Shaping a minibinder against HypA

The starting design was a 72-residue minibinder that laid two helices against the bacterial hydrogenase maturation nickel metallochaperone HypA. All structures and effects on binding here were computed, not measured.

Target sequence: MHQGCSGTFENGKQVVNKLRNMGYSAMPMSMPMVIHCSNCEESFSMETYEAKCPNCDMTYGVTPCHSHDPESVQAAGINY

Starting binder sequence: SLEDYKEMLRDFIRPFRRMRRKGDMRIVRFLYLTAREVAARMNPGNDPDMIRMKRRYEGLIREMRRVLEANS

On the binder's first helix, Asp4, Tyr5 and Met8 gathered around target Met22, Glu7 formed a salt bridge with target Lys18, and Asp11 and Phe12 lay against target Cys65. On the second, Ile27 and Phe30 met target His68, Thr34 and Val38 covered target Pro64, and Arg41 rested on target Tyr24 and Met27. Each design below was made from the best design so far. Residues belong to the binder unless marked as the target's.

The design with M8A was predicted to interact more weakly with the target than the start. Met8 had reached target Met22 and Pro64, whereas alanine could not be placed reliably. A methyl group was probably too short to span these nonpolar side chains.

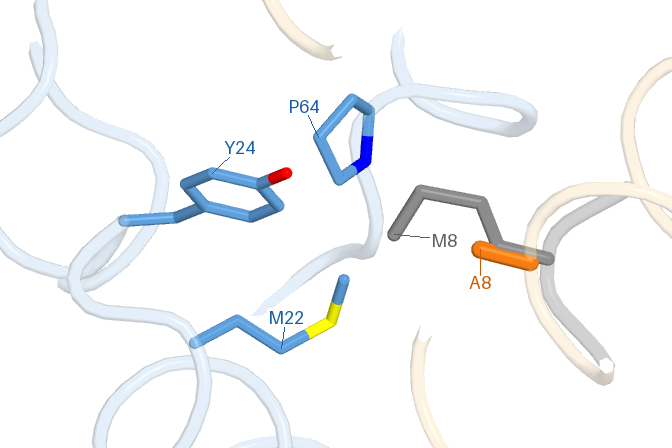
M8A beside target Met22, Tyr24 and Pro64, with the old side chain gray, the new one orange and target residues blue. Here and below, any dashes link polar atoms that lie close in one sampled model; the text counts only contacts that most of the models share.

For the binder carrying R41H, predicted association was favored over the start. Histidine kept arginine's packing on target Tyr24 and Met27 and added a hydrogen bond to the backbone of target Met22. Tyr5 also gained a hydrogen bond to target Tyr24, and Glu37 to target Tyr49. The compact ring may have let both helices settle better, and R41H was carried forward.

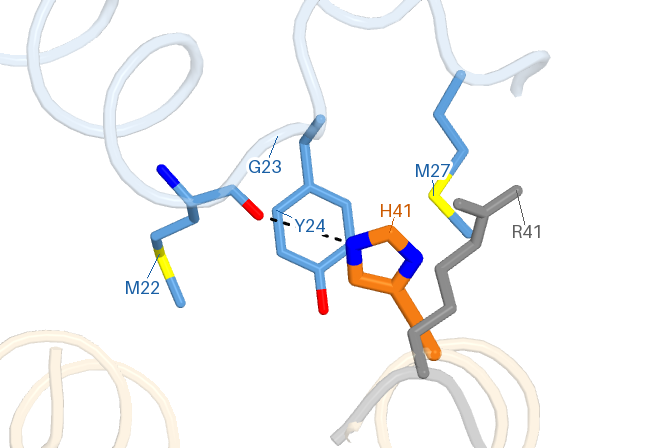
R41H with target Met22, Gly23, Tyr24 and Met27.

According to the model, E7L/F12L greatly decreased binding. Neither leucine had a dependable position on the first helix. Leucine cannot reproduce Glu7's salt bridge to target Lys18 and offers target Cys65 less surface than Phe12 did, but the two effects were not separated.

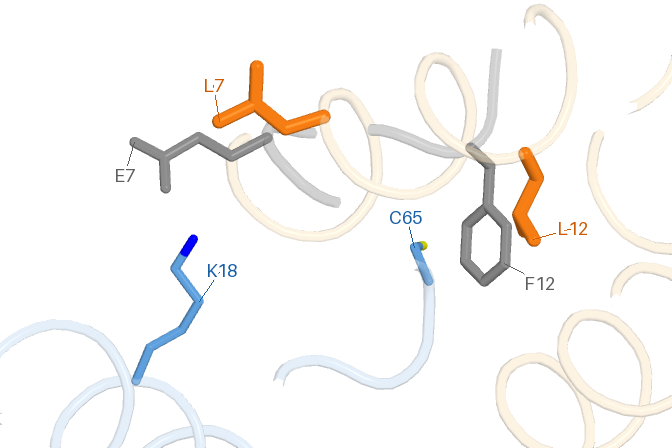
E7L/F12L with target Lys18 and Cys65.

With F30K/E37P in place, the target was predicted to be engaged far better than by the best design so far. Lys30 still lay against target Met31 and His68, though no longer Ser67, while Pro37 gave up the hydrogen bond to target Tyr49 and only grazed target Met27 and Ser30. Elsewhere, Met8 reached target Cys65, Phe12 reached target Pro64, and the Leu33 backbone hydrogen-bonded to target Ser30. Proline can bend a helix, so the binder may have reseated, though neither change can be credited alone. Both were kept.

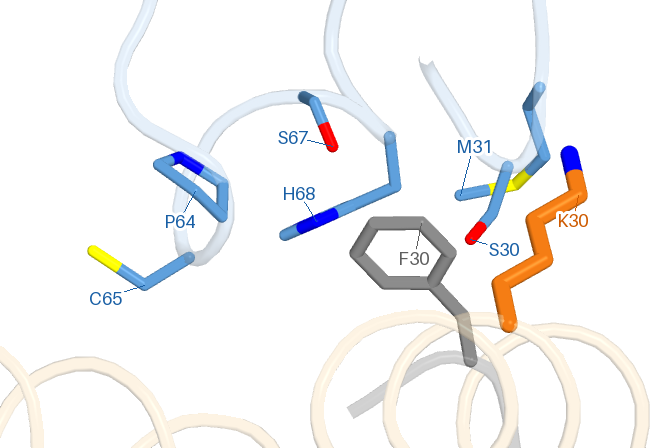
F30K with target Met31, Ser67 and His68.

The D4P/E7R variant was expected to associate much less readily than the best design so far. Asp4 had touched target Met22 and Glu7 had paired with target Lys18, but neither replacement was placed with confidence. Proline may have disturbed the first helix, and arginine may have repelled the target lysine.

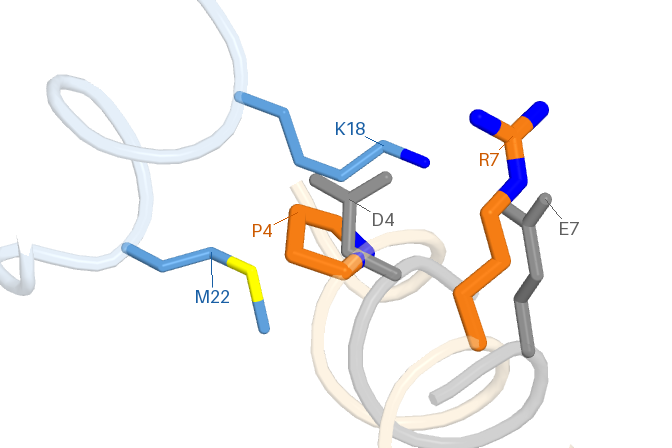
D4P/E7R laid onto the earlier design's pose, with target Lys18 and Met22.

M42E sharply weakened the predicted interaction. Met42, in a loop, had only brushed target Tyr24, and the glutamate's position was uncertain. So light a contact does not explain the loss, although a charge near the aromatic ring may have been costly.

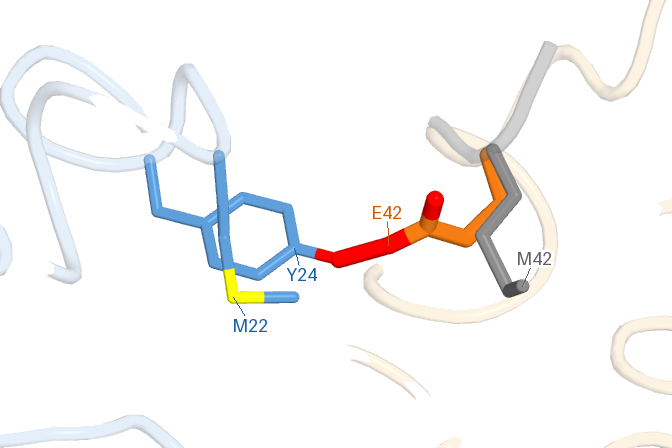
M42E with target Met22 and Tyr24.

For the binder carrying F12E/V38F, modelled association was strongly disfavored. Phe12 and Val38 had both rested on target Pro64, and the model could not settle either replacement. A charge on this nonpolar patch, an oversized ring at position 38, or both could have been responsible.

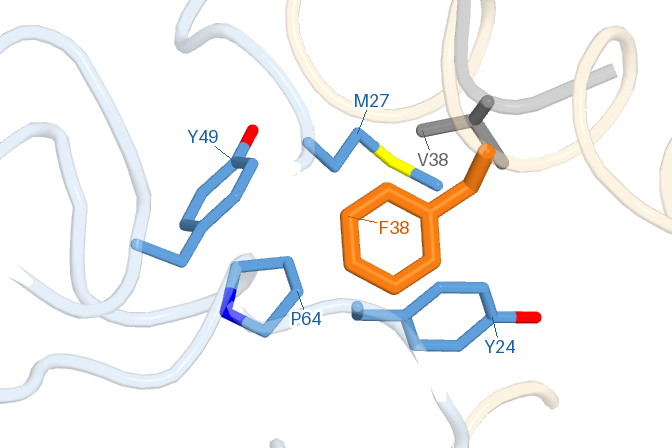
V38F with target Tyr24, Met27, Tyr49 and Pro64.

In the model, L33T/P37T reduced binding by a large margin. Thr33 touched target Met31 and Thr37 hydrogen-bonded to target Ser30, but the hydrogen bonds from Leu33, Val38 and His41 to target Ser30, Tyr24 and Gly23, respectively, disappeared. The new local contacts seem to have come at the expense of the second helix's overall fit.

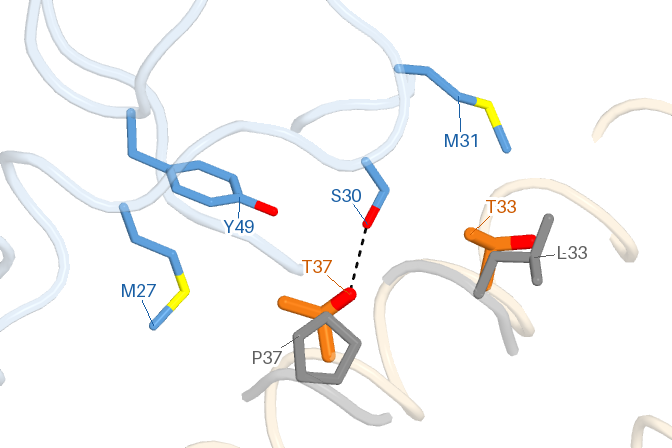
L33T/P37T with target Met27, Ser30 and Met31.

With D4A in place, predicted engagement was worse than for the best design so far. Alanine still touched target Met22, yet Val38 stopped packing against target Tyr24 and His41 lost its bond to target Gly23. Trimming the first helix's side chain may have shifted how the second helix sat.

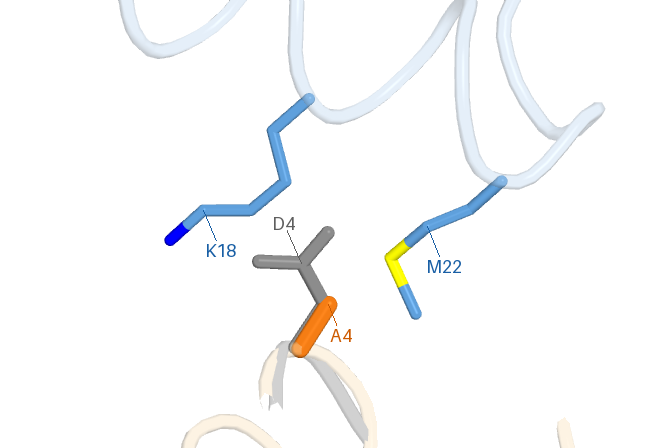
D4A with target Lys18 and Met22.

The Y5I/T34Q variant was predicted to associate far less readily. Neither new residue took a well-defined position. Isoleucine lacks the ring and hydroxyl that Tyr5 had offered target Met22 and Tyr24, and glutamine put a longer polar chain where Thr34 had met target Pro64. Either could have spoiled the fit.

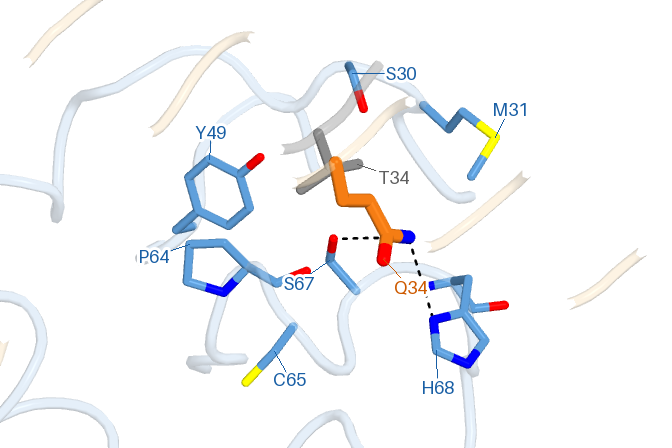
T34Q with target Ser30, Met31, Pro64 and His68.

F12N/K30I greatly weakened the computed interaction. Ile30 preserved the contacts with target Met31 and His68, but small, polar Asn12 left target Pro64 and scarcely reached Cys65. Tyr5 also parted from target Tyr24, and Met8 from target Pro64. These losses along the first helix suggested F12N as the likelier cause.

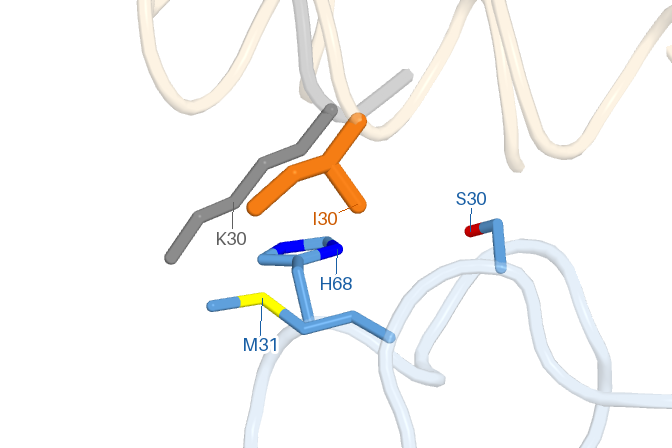
K30I with target Ser30, Met31 and His68.

For the binder carrying Y5M/T34L, predicted association was about on par with the best design so far. Met5 covered target Met22 and Tyr24 without tyrosine's hydrogen bond, and Leu34 met target Met31 and His68 instead of Pro64. Nonpolar packing may have made up for what was lost. Neither change was carried forward.

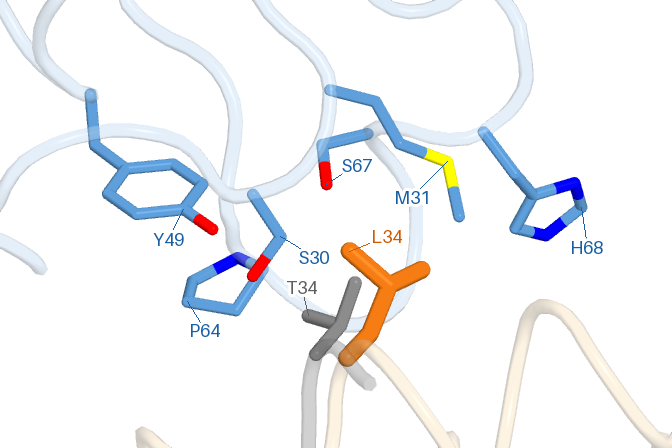
T34L with target Met31, Pro64 and His68.

According to the model, D11H/V38I cut binding severely. His11 kept aspartate's contacts with target Cys65 and His66, and Ile38 still lay on target Tyr24 and Pro64. However, the backbone bond from position 38 to target Tyr24 vanished, as did His41's bond to target Gly23. Extra bulk at 38 or the missing charge at 11 may have mattered.

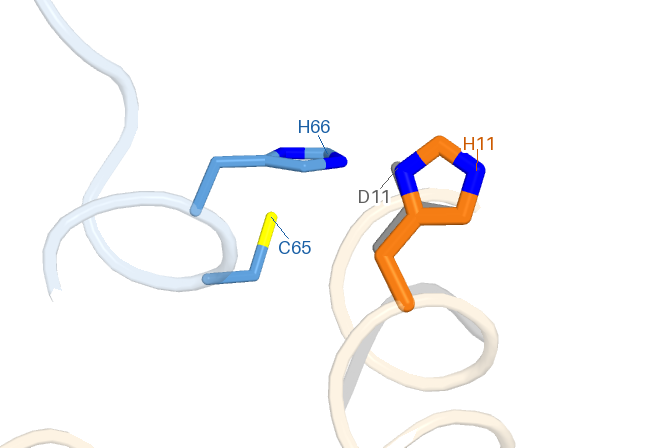
D11H with target Cys65 and His66.

With Y5F/H41Y in place, modelled engagement was far worse, and neither ring could be located reliably. Phenylalanine lacks the hydroxyl available for Tyr5's bond to target Tyr24, while tyrosine was perhaps too long to reproduce His41's bond to the target backbone.

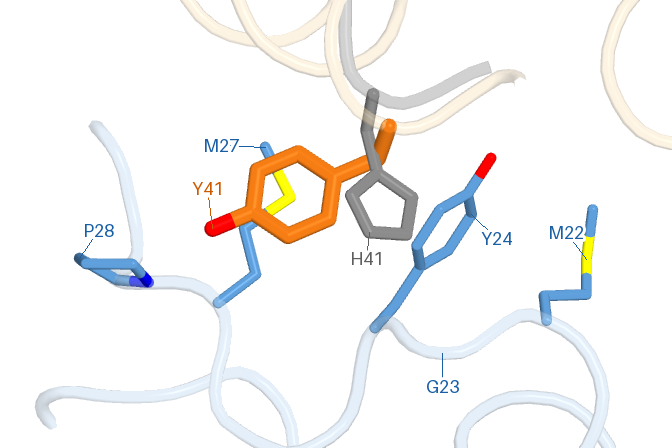
H41Y with target Met22, Gly23, Tyr24 and Met27.

The D11S variant was expected to associate much less readily. Serine held on to target Cys65 but no longer reached His66, and Val38 lost its packing against target Tyr24. Aspartate's reach, and possibly its negative charge, appeared to suit the spot beside the target histidine.

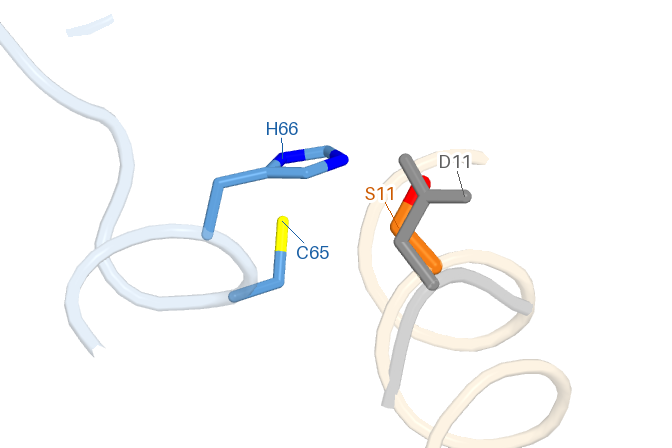
D11S with target Cys65 and His66.

K30H/P37V made the predicted interaction far weaker. His30 added a contact with target Ser67 and Val37 leaned on target Met27, but Leu33, Val38 and His41 lost their bonds to target Ser30, Tyr24 and Gly23. The same losses had accompanied L33T/P37T, suggesting that proline helped position this helix, though it was never replaced alone.

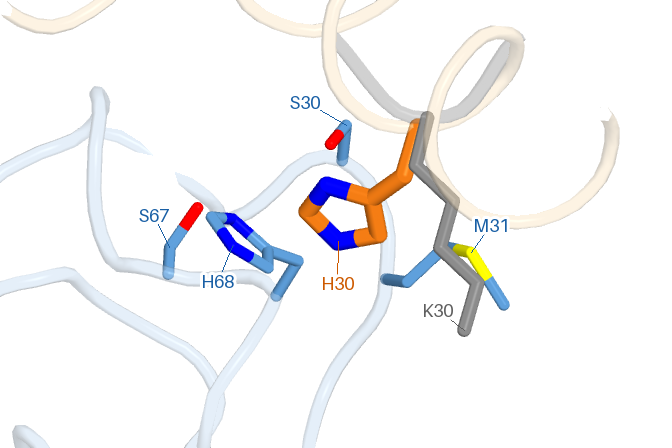
K30H with target Met31, Ser67 and His68.

For the binder carrying F12T/H41M, computed association was heavily disfavored, with no trustworthy placement for either residue. Threonine probably covered target Pro64 and Cys65 less well than phenylalanine, and methionine's side chain cannot donate a hydrogen bond to target Gly23.

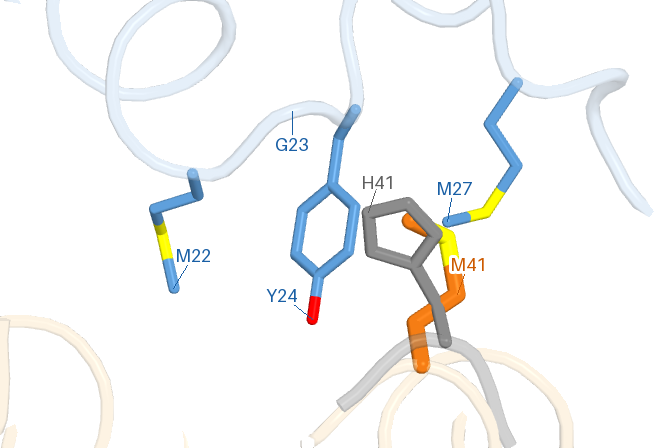
H41M with target Met22, Gly23, Tyr24 and Met27.

In the model, E7D/K30I increased binding over the best design so far. The shorter Asp7 lost the salt bridge to target Lys18 and made no lasting contact, while Ile30 stayed against target Met31 and His68. Asp4 now reached target Lys18, Pro37 settled on target Met27, and Thr34 replaced Leu33 as the hydrogen-bond partner of target Ser30. Isoleucine may suit the target methionine better than lysine did, but its effect was not isolated. Both changes were kept.

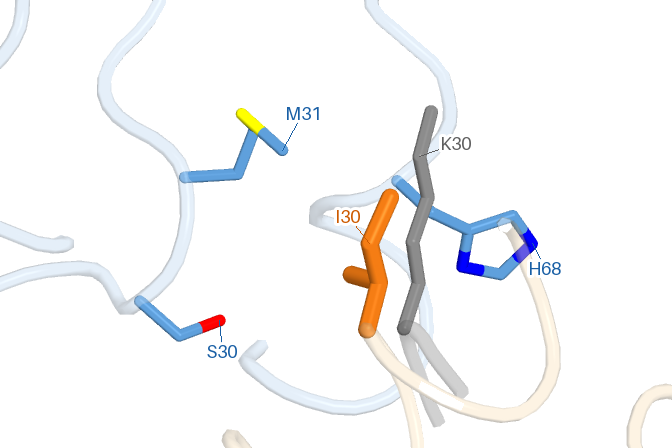
K30I beside target Ser30, Met31 and His68.

With L31Y/V38I in place, the target was predicted to be engaged far worse. Tyr31 pressed on target His68, which leucine had only skimmed, and Ile38 retained valine's contacts. Meanwhile Met8, Asp11 and Pro15 lost touch with target Cys65, His66 and His68, respectively. The larger ring may have pushed the first helix away, although V38I had now appeared in two large predicted losses.

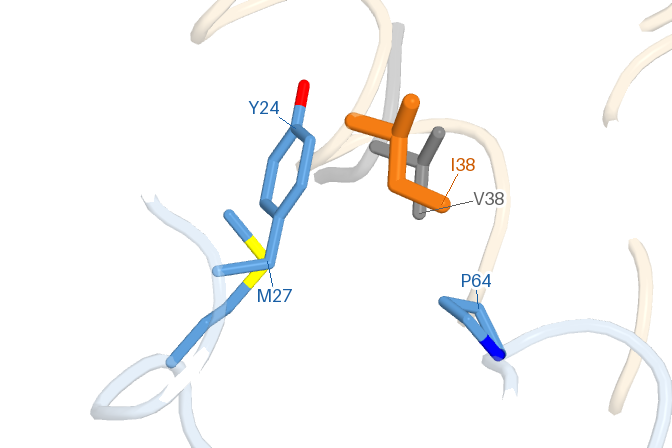
V38I with target Tyr24, Met27 and Pro64.

The best design overall carried E7D/F30I/E37P/R41H relative to the start. It ranked far above the start in predicted binding, and its interface was modelled with confidence.

Final binder sequence: SLEDYKDMLRDFIRPFRRMRRKGDMRIVRILYLTARPVAAHMNPGNDPDMIRMKRRYEGLIREMRRVLEANS

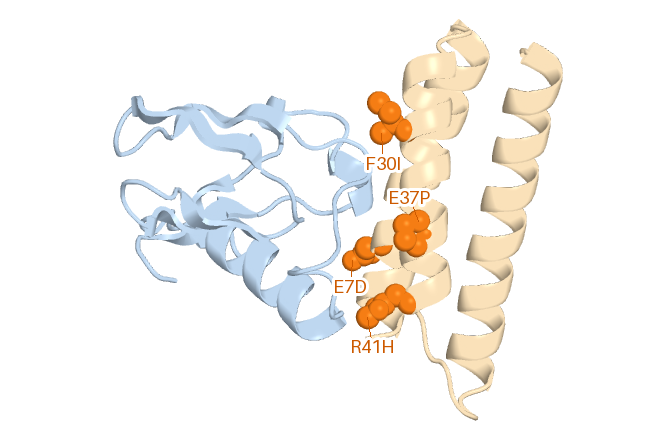
The whole final complex, with the target pale blue, the binder pale orange and the side chains that differ from the start as orange spheres.

Against this target, the predictions favored nonpolar cover over target Met22, Tyr24, Pro64 and Cys65, edged with hydrogen bonds. Single changes gave the clearest support for a long nonpolar methionine at binder position 8, histidine at 41 to reach the target backbone, aspartates at 4 and 11, and methionine rather than glutamate at 42. Paired changes pointed less directly to phenylalanine at 12, compact valine at 38, proline at 37 and isoleucine at 30. Tyr5 and Thr34 could be exchanged together for methionine and leucine, and the salt bridge from position 7 was dispensable.

The predictions argued against shortening the side chains at 4, 8 or 11 and, on the evidence of pairs, against smaller or polar residues at 12, added bulk at 31 or 38, and replacing Pro37 or His41. They tended to favor designs that kept both helices seated, since a new local contact seldom made up for contacts lost elsewhere.